# Tuning a helical minibinder against a Mycobacteriales toxin

The starting design is a 65-residue minibinder, two helices joined by a loop, with no well-defined predicted position on its target, a toxin from Mycobacteriales (possibly a single domain of it). All structures and binding effects here are computed estimates that only experiments could confirm.

Target sequence: MASTKVSLKTHFTPDEAWARASDLSRFGEWLTLHDGWRGELPAEIAEGAVVTSVVSVKGMRNRIEWRVTEYAAPRRVALSGEGVGGTKVSLALEIGSAGNGSTVELDVDFTGPLVAGPIGFGVSRALKGDIKKSLERFDKLS

Starting binder: SPEEKAEEDFQSLKGIYEAQARLLDELRREAKGNGEEIREIEASERINERLKRRLVEANRRRKAQ

The two are predicted to dock like this:
């Protein structure tokens, strides 16, 4: 298992953060593990929507078929996915208030035989760095 | 398209195999002399060797496209 949960304060109001975080077409601008969408993105994001992307962590690129498992605008979206090699992924994003701005929290988990044992520990550390960098980039979005 | 999926599945498995081999080599160097850590690494190497068989199958599928 490889997992991380990172939260960062941003200068965006909660509504501004949600507008950016829920815009899947902008993932490539900030989410460092995101290596592009495949196929068309749905016009509306809702629970049960299906999308495909490639993610990359520690040089491990994996094509993931995602399903939106929770869509609670304007605060939370969660996806679960299946990739090659028996890999399963979950990604949850949650937005909260923080003074004049907001917090953005990302919770990412990889499970399966390819992330078991000592590999999982190494991937977890790389994932934490990637998500922290991603949230720093998020705070700089236009 | 089936051709794009087959190619990406192959590239995904190849990249994972190679990255895991590198990571396991690093971990083995760090665990030198620790028998428990070495046994865990060897278990992961066996899993990565099984991945190699999936890589061969993914390669066949992309060539069939």
């Amino acid at each position: 298992m490889a997992s991380t949960k990172v939260s960062l304060k941003t200068h965006f109001t909660p509504d501004e953060a949600w507008a950016r975080a829920s815009d899947l077409s902008r993932f490539g601008e900030w989410l460092t593990l995101h290596d592009g969408w495949r196929g068309e993105l749905p016009a509306e994001i809702a629970e049960g929507a299906v999308v495909t992307s490639v993610v990359s962590v520690k040089g491990m690129r994996n094509r993931i078929e995602w399903r939106v498992t929770e869509y609670a605008a304007p605060r939370r979206v969660a996806l679960s996915g299946e990739g090659v090699g028996g890999t399963k992924v979950s990604l949850a994003l949650e937005i909260g208030s923080a003074g004049n701005g907001s917090t953005v929290e990302l919770d990412v988990d990889f499970t399966g035989p390819l992330v078991a044992g000592p590999i999982g520990f190494g991937v977890s550390r790389a994932l934490k760095g990637d998500i922290k960098k991603s949230l720093e980039r998020f705070d700089k979005l236009s | 398209s089936p051709e794009e999926k087959a190619e990406e599945d192959f590239q995904s498995l190849k990249g994972i195999y190679e990255a895991q081999a590198r990571l396991l080599d690093e971990l083995r160097r760090e665990a030198k002399g620790n028998g428990e850590e070495i046994r865990e690494i060897e278990a992961s190497e066996r899993i990565n060797e099984r991945l190699k068989r999936r890589l061969v199958e993914a390669n066949r599928r992309r060539k069939a496209q």

Each variant is built on and compared with the parent sequence, meaning the best design so far. Residues belong to the binder unless identified as the target's.

## Positions along both helices

Leu27→Ala shortens a first-helix side chain that has no assignable partner in the starting design. The predicted effect on binding is neutral. Ala27 makes no consistent target contact, and the parent stays.

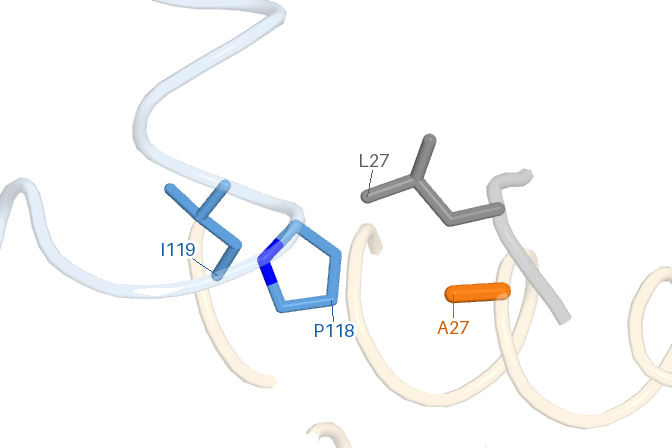
Leu27→Ala near target Pro118 and Ile119, with the old side chain gray, the new one orange and target residues blue. Only one of the repeated predictions is pictured each time, with dashes for its possible hydrogen bonds; the text counts only contacts that most of the models share.

Glu40→Ala removes a second-helix charge, also without a defined partner. Next to the parent sequence, this variant is predicted to bind about equally well. Its placement remains uncertain, and it is set aside.

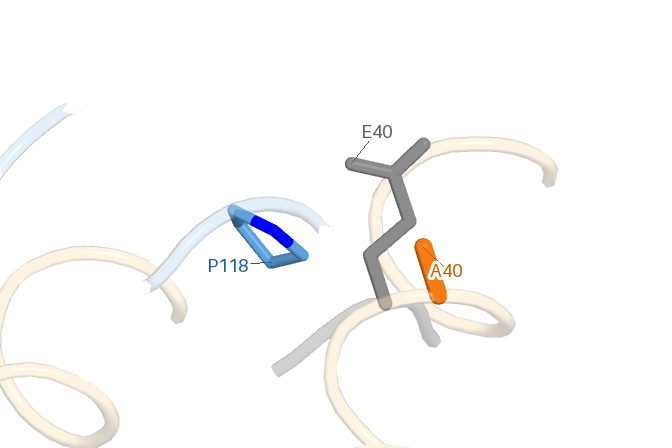
Glu40→Ala beside target Pro118.

Glu40→Ser puts a small polar group at the same site. Computed affinity is similar to the parent's. The binder still finds no settled position, and Glu40 stays.

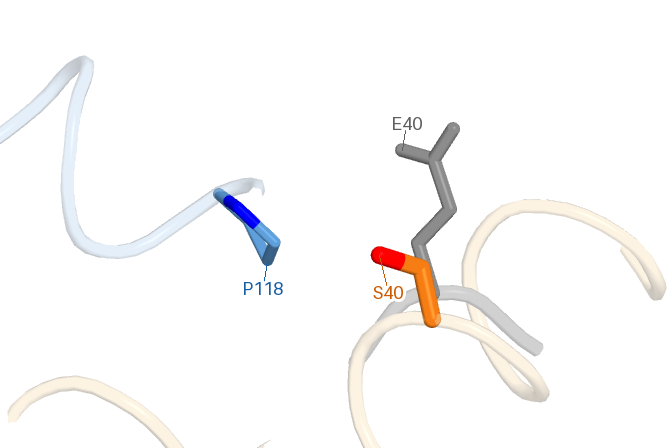
Glu40→Ser beside target Pro118.

Glu8→Ala removes a first-helix acid whose contacts are likewise undefined. The substitution leaves predicted affinity about where it was and is not kept. Without a defined interface, such ties say little about what a position needs.

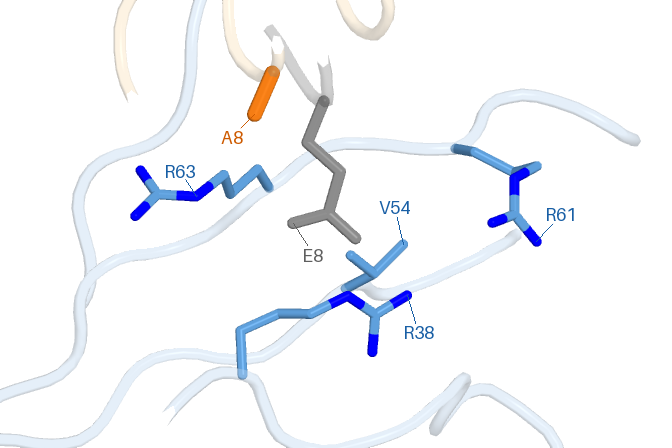
Glu8→Ala with target Arg38, Val54, Arg61 and Arg63.

Ser12→Thr adds a methyl group to another first-helix residue with no established partner. The variant's affinity is estimated to be far higher than the parent's. The binder now has a defined position, with Thr12 against Asn62 and Val84 on the target's strands. The methyl plausibly supplies nonpolar packing that serine cannot. This variant becomes the parent.

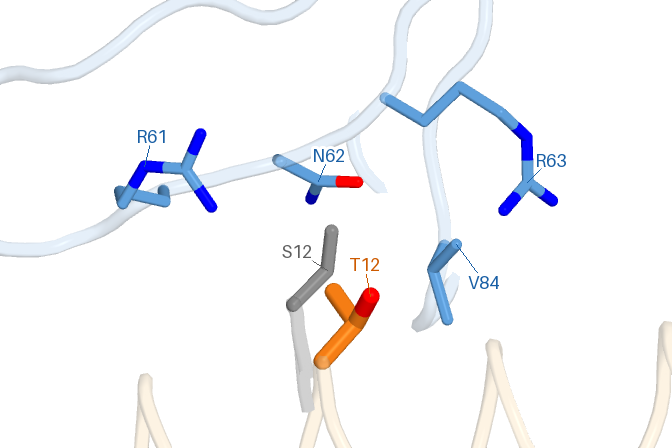
Ser12→Thr with target Arg61, Asn62, Arg63 and Val84.

## The first helix around target Lys58 and Met60

Ala19→Pro changes a residue resting on target Gly59 and Met60. The computed verdict is strongly unfavorable. Pro19 keeps both neighbors, and new contacts appear, including hydrogen bonds to target Arg61 and Arg63. However, Asp9 leaves target Val84, and Leu23 leaves target Met60 and Gly122. Proline lacks the backbone hydrogen that helices rely on, so it probably distorts this one. Ala19 stays.

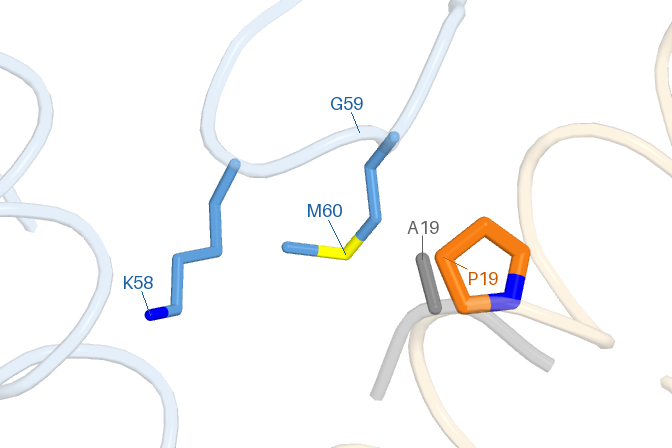
Ala19→Pro with target Lys58, Gly59 and Met60.

Glu26→Met replaces an acid that forms salt bridges with target Lys58 and Arg125. Next to the parent, the variant is predicted to bind far worse. It loses its defined placement, likely because neutral methionine cannot pair with those positive charges. Glu26 is retained.

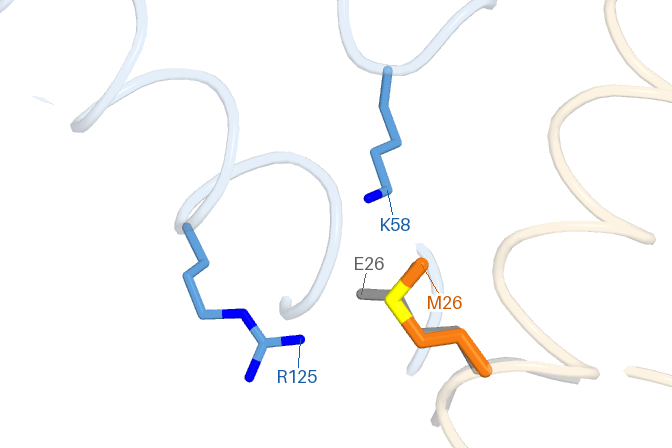
Glu26→Met, overlaid on the parent's pose, with target Lys58 and Arg125.

Ala19→Leu enlarges the side chain facing target Gly59 and Met60. Modelled affinity is much lower, and the binder can no longer be placed reliably. Leucine suits helices, so crowding is the likelier problem here. Alanine, which stays, probably lets the helix lie close to the target.

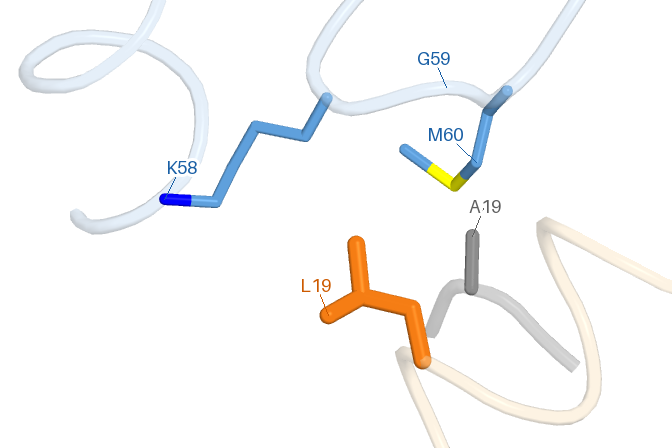
Ala19→Leu with target Lys58, Gly59 and Met60.

Gln20→Asn shortens by one carbon a side chain lying against target Met60 and Ile119. The substitution severely compromises predicted affinity and is dropped. No clear binding position remains, suggesting that an amide is insufficient without glutamine's reach.

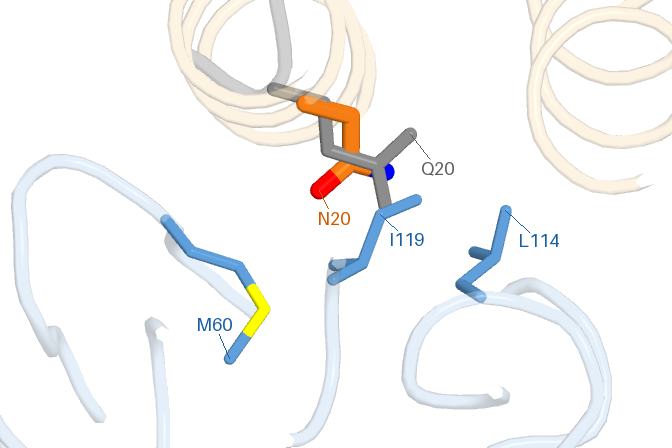
Gln20→Asn with target Met60, Leu114 and Ile119.

## The second helix and the connecting loop

Ser44→Ala removes a hydroxyl from a second-helix residue touching target Pro118. Affinity is estimated to be higher than the parent's. Ala44 keeps that contact, and Tyr17 now meets target Leu114. Alanine favors helices and may better match proline's nonpolar ring. It joins Thr12 in the parent sequence.

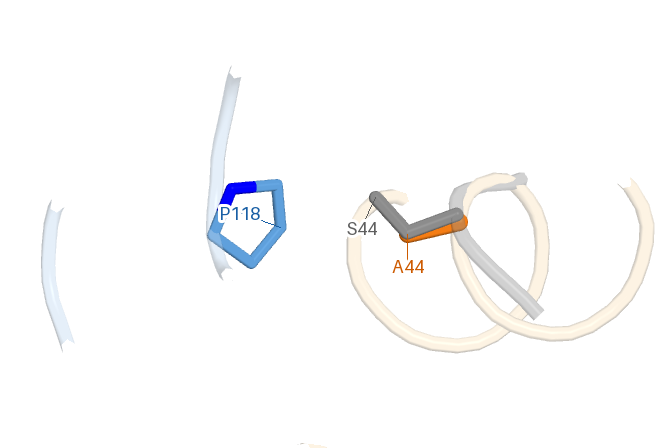
Ser44→Ala beside target Pro118.

Lys32→Glu reverses a charge in the loop, where lysine has no lasting target contact. The predicted effect is neutral. Glu32 also finds no partner, which probably explains the tie, and Lys32 stays.

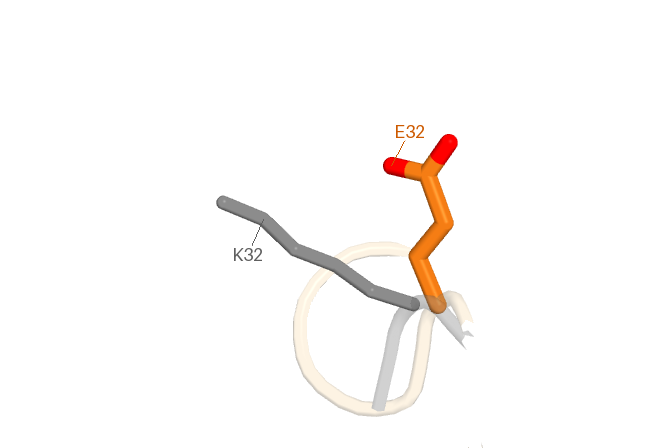
Lys32→Glu, with no target residue near enough to show.

## From the target's strands to its Pro118 helix

Asp9→Leu + Ile16→Pro + Glu26→Gln alters three first-helix sites. Asp9 pairs with target Arg63 and touches target Val84, Ile16 lies on target Met60, Asn62 and Leu114, and Glu26 pairs with target Lys58 and Arg125. The variant is predicted to bind far worse than the parent and is discarded.

The binder shifts. Leu9 only grazes target Val84 and Gly85, Pro16 retains target Met60 and Leu114, and Gln26 has no stable partner. Some packing forms elsewhere, but Thr12 leaves target Asn62 and Leu13 leaves target Val84. Lost salt bridges and a mid-helix proline could both contribute, though their effects cannot be separated.

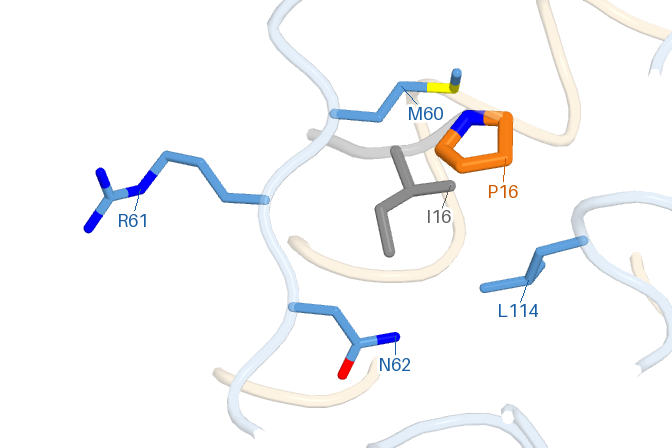
Ile16→Pro with target Met60, Arg61, Asn62 and Leu114.

Asp9→Glu lengthens the acid that engages target Arg63 and Val84. Computed affinity is far lower. Glu9 loses the salt bridge and merely brushes target Val84, while Ile16 leaves target Met60 and Asn62 and Tyr17 leaves target Leu114. The site seems to need its charge at a particular distance from the backbone, and Asp9 stays.

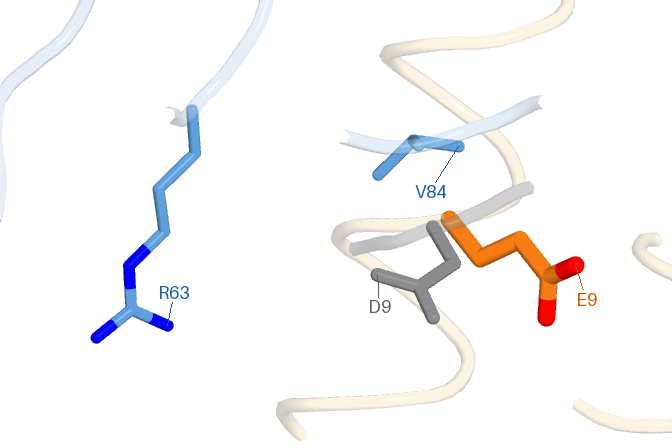
Asp9→Glu with target Arg63 and Val84.

Glu40→Leu puts a nonpolar side chain where glutamate skims target Pro118. The substitution compromises predicted affinity and is not kept. Leu40 makes equally little contact. Glu8 gains a salt bridge to target Arg38, but Ile16 and Tyr17 lose the same packing as in the preceding variant. The local contacts do not explain these distant changes.

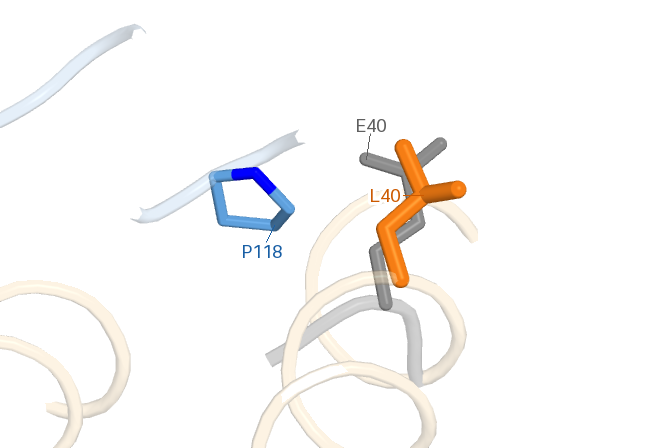
Glu40→Leu beside target Pro118.

Gln20→Leu removes the amide from the residue against target Met60 and Ile119. Affinity is estimated to be far below the parent's. Leu20 keeps both partners and adds target Leu114, yet Tyr17 loses that same residue, Leu23 loses target Met60, and Glu26 loses target Arg125. Branching nearer the backbone, a feature leucine shares with asparagine, may fit poorly here. Gln20 stays.

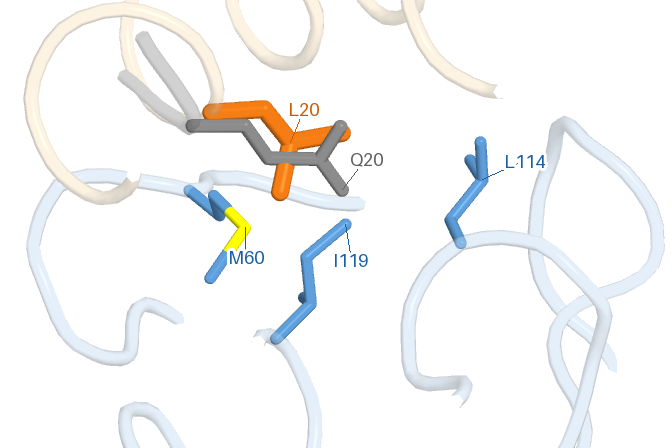
Gln20→Leu with target Met60, Leu114 and Ile119.

## Helix surfaces in and around the interface

Glu37→Met + Glu45→Gln + Ile47→Lys changes three second-helix residues, none in regular contact with the target. The computed verdict is favorable, and all three enter the parent sequence.

The new side chains also stay clear of the target. Elsewhere, Gln20 gains a hydrogen bond to the backbone of target Leu114 and Leu27 reaches target Gly122, while Leu23 leaves target Met60. Altered charge balance or helix packing might be responsible, but no direct contact explains the gain and no single substitution can be credited.

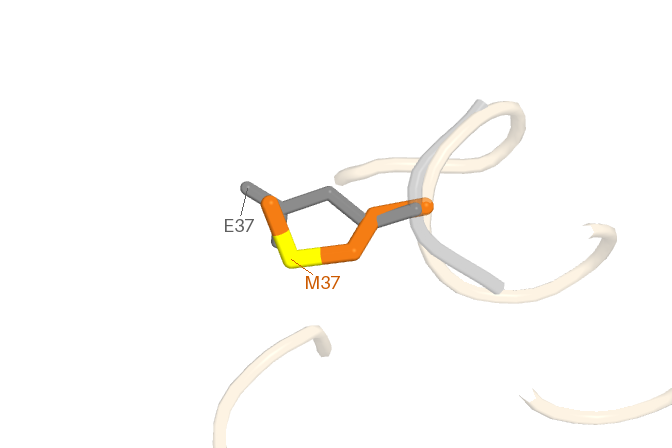
Glu37→Met, with no target residue near enough to show.

Glu8→Asp + Leu13→Val + Leu23→Thr shortens three first-helix side chains. Glu8 pairs with target Arg63, Leu13 touches target Val84, and Leu23 lies against target Lys58, Ile119 and Gly122. Next to the parent, the variant is expected to bind far worse, and it is dropped. It has no reliable placement. Reduced reach and the weaker helix preference of the new residues are plausible causes, though none is isolated.

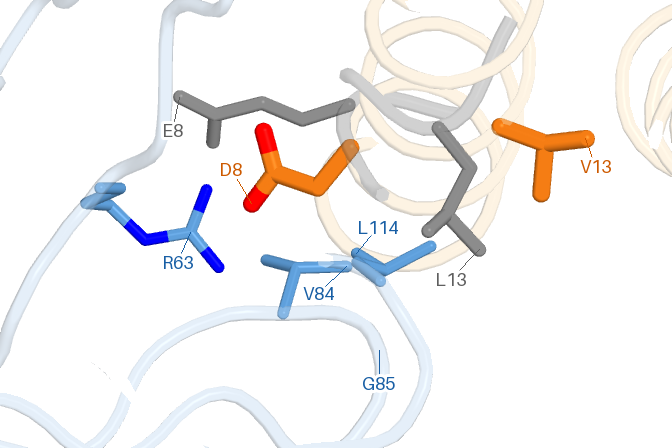
Glu8→Asp + Leu13→Val, overlaid on the parent's pose, with target Arg63, Val84, Gly85 and Leu114.

Glu40→Arg reverses the charge that skims target Pro118. Predicted affinity is similar to the parent's. Arg40 remains just as peripheral, suggesting that the sign of this charge matters little, and Glu40 stays.

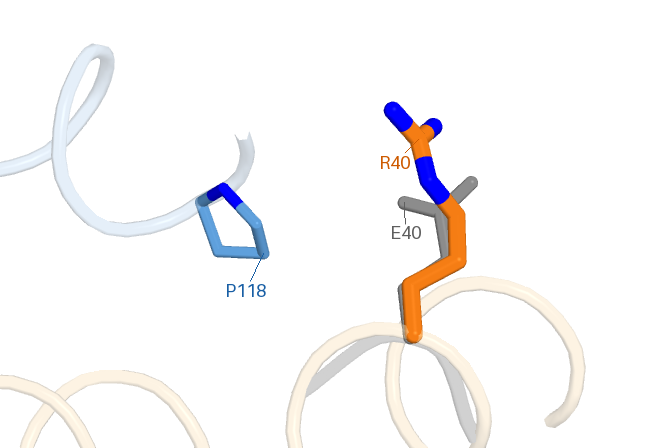
Glu40→Arg beside target Pro118.

## The whole interface

The best design carries Ser12→Thr + Glu37→Met + Ser44→Ala + Glu45→Gln + Ile47→Lys. It has a confidently modelled interface and is predicted to bind far better than the starting design.

Final binder: SPEEKAEEDFQTLKGIYEAQARLLDELRREAKGNGEMIREIEAAQRKNERLKRRLVEANRRRKAQ

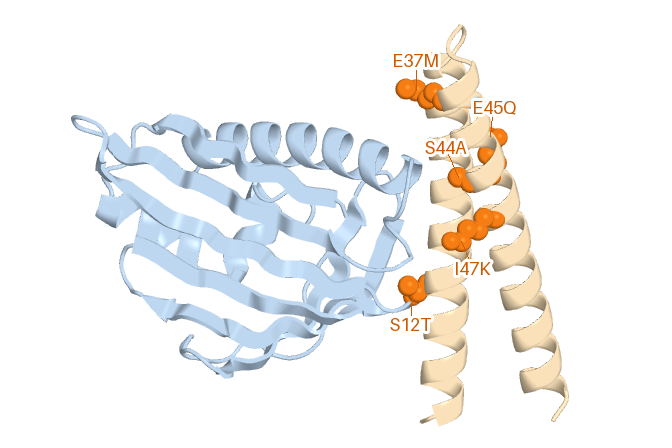
The final complex, with the target pale blue, the binder pale orange and side chains that differ from the start as orange spheres.

The predictions favor a first helix with close packing in the middle and acids toward both ends. At one end, Glu8 and the short Asp9 pair with target Arg63. At the other, Glu26 pairs with target Lys58 and Arg125, and Glu30 also reaches that arginine.

Between them, the models prefer threonine to serine at position 12, against target Asn62 and Val84. They favor a small alanine at 19 beside target Gly59, and a long, polar glutamine at 20 that reaches the backbone of target Leu114. Leu13, Ile16, Tyr17, Leu23, Leu24 and Leu27 cover a largely nonpolar surface that includes target Met60, Val84, Leu114, Ile119 and Phe121. The second helix adds Ile41 and a small, nonpolar Ala44 against target Pro118, and the changes at 37, 45 and 47 are favored as a set.

The predictions argue against proline in the contact helix, bulk at 19, a shorter or leucine-like side chain at 20, a longer acid at 9, loss of charge at 26 and leucine at 40. On this surface, a difference of one carbon can change predicted binding greatly in either direction.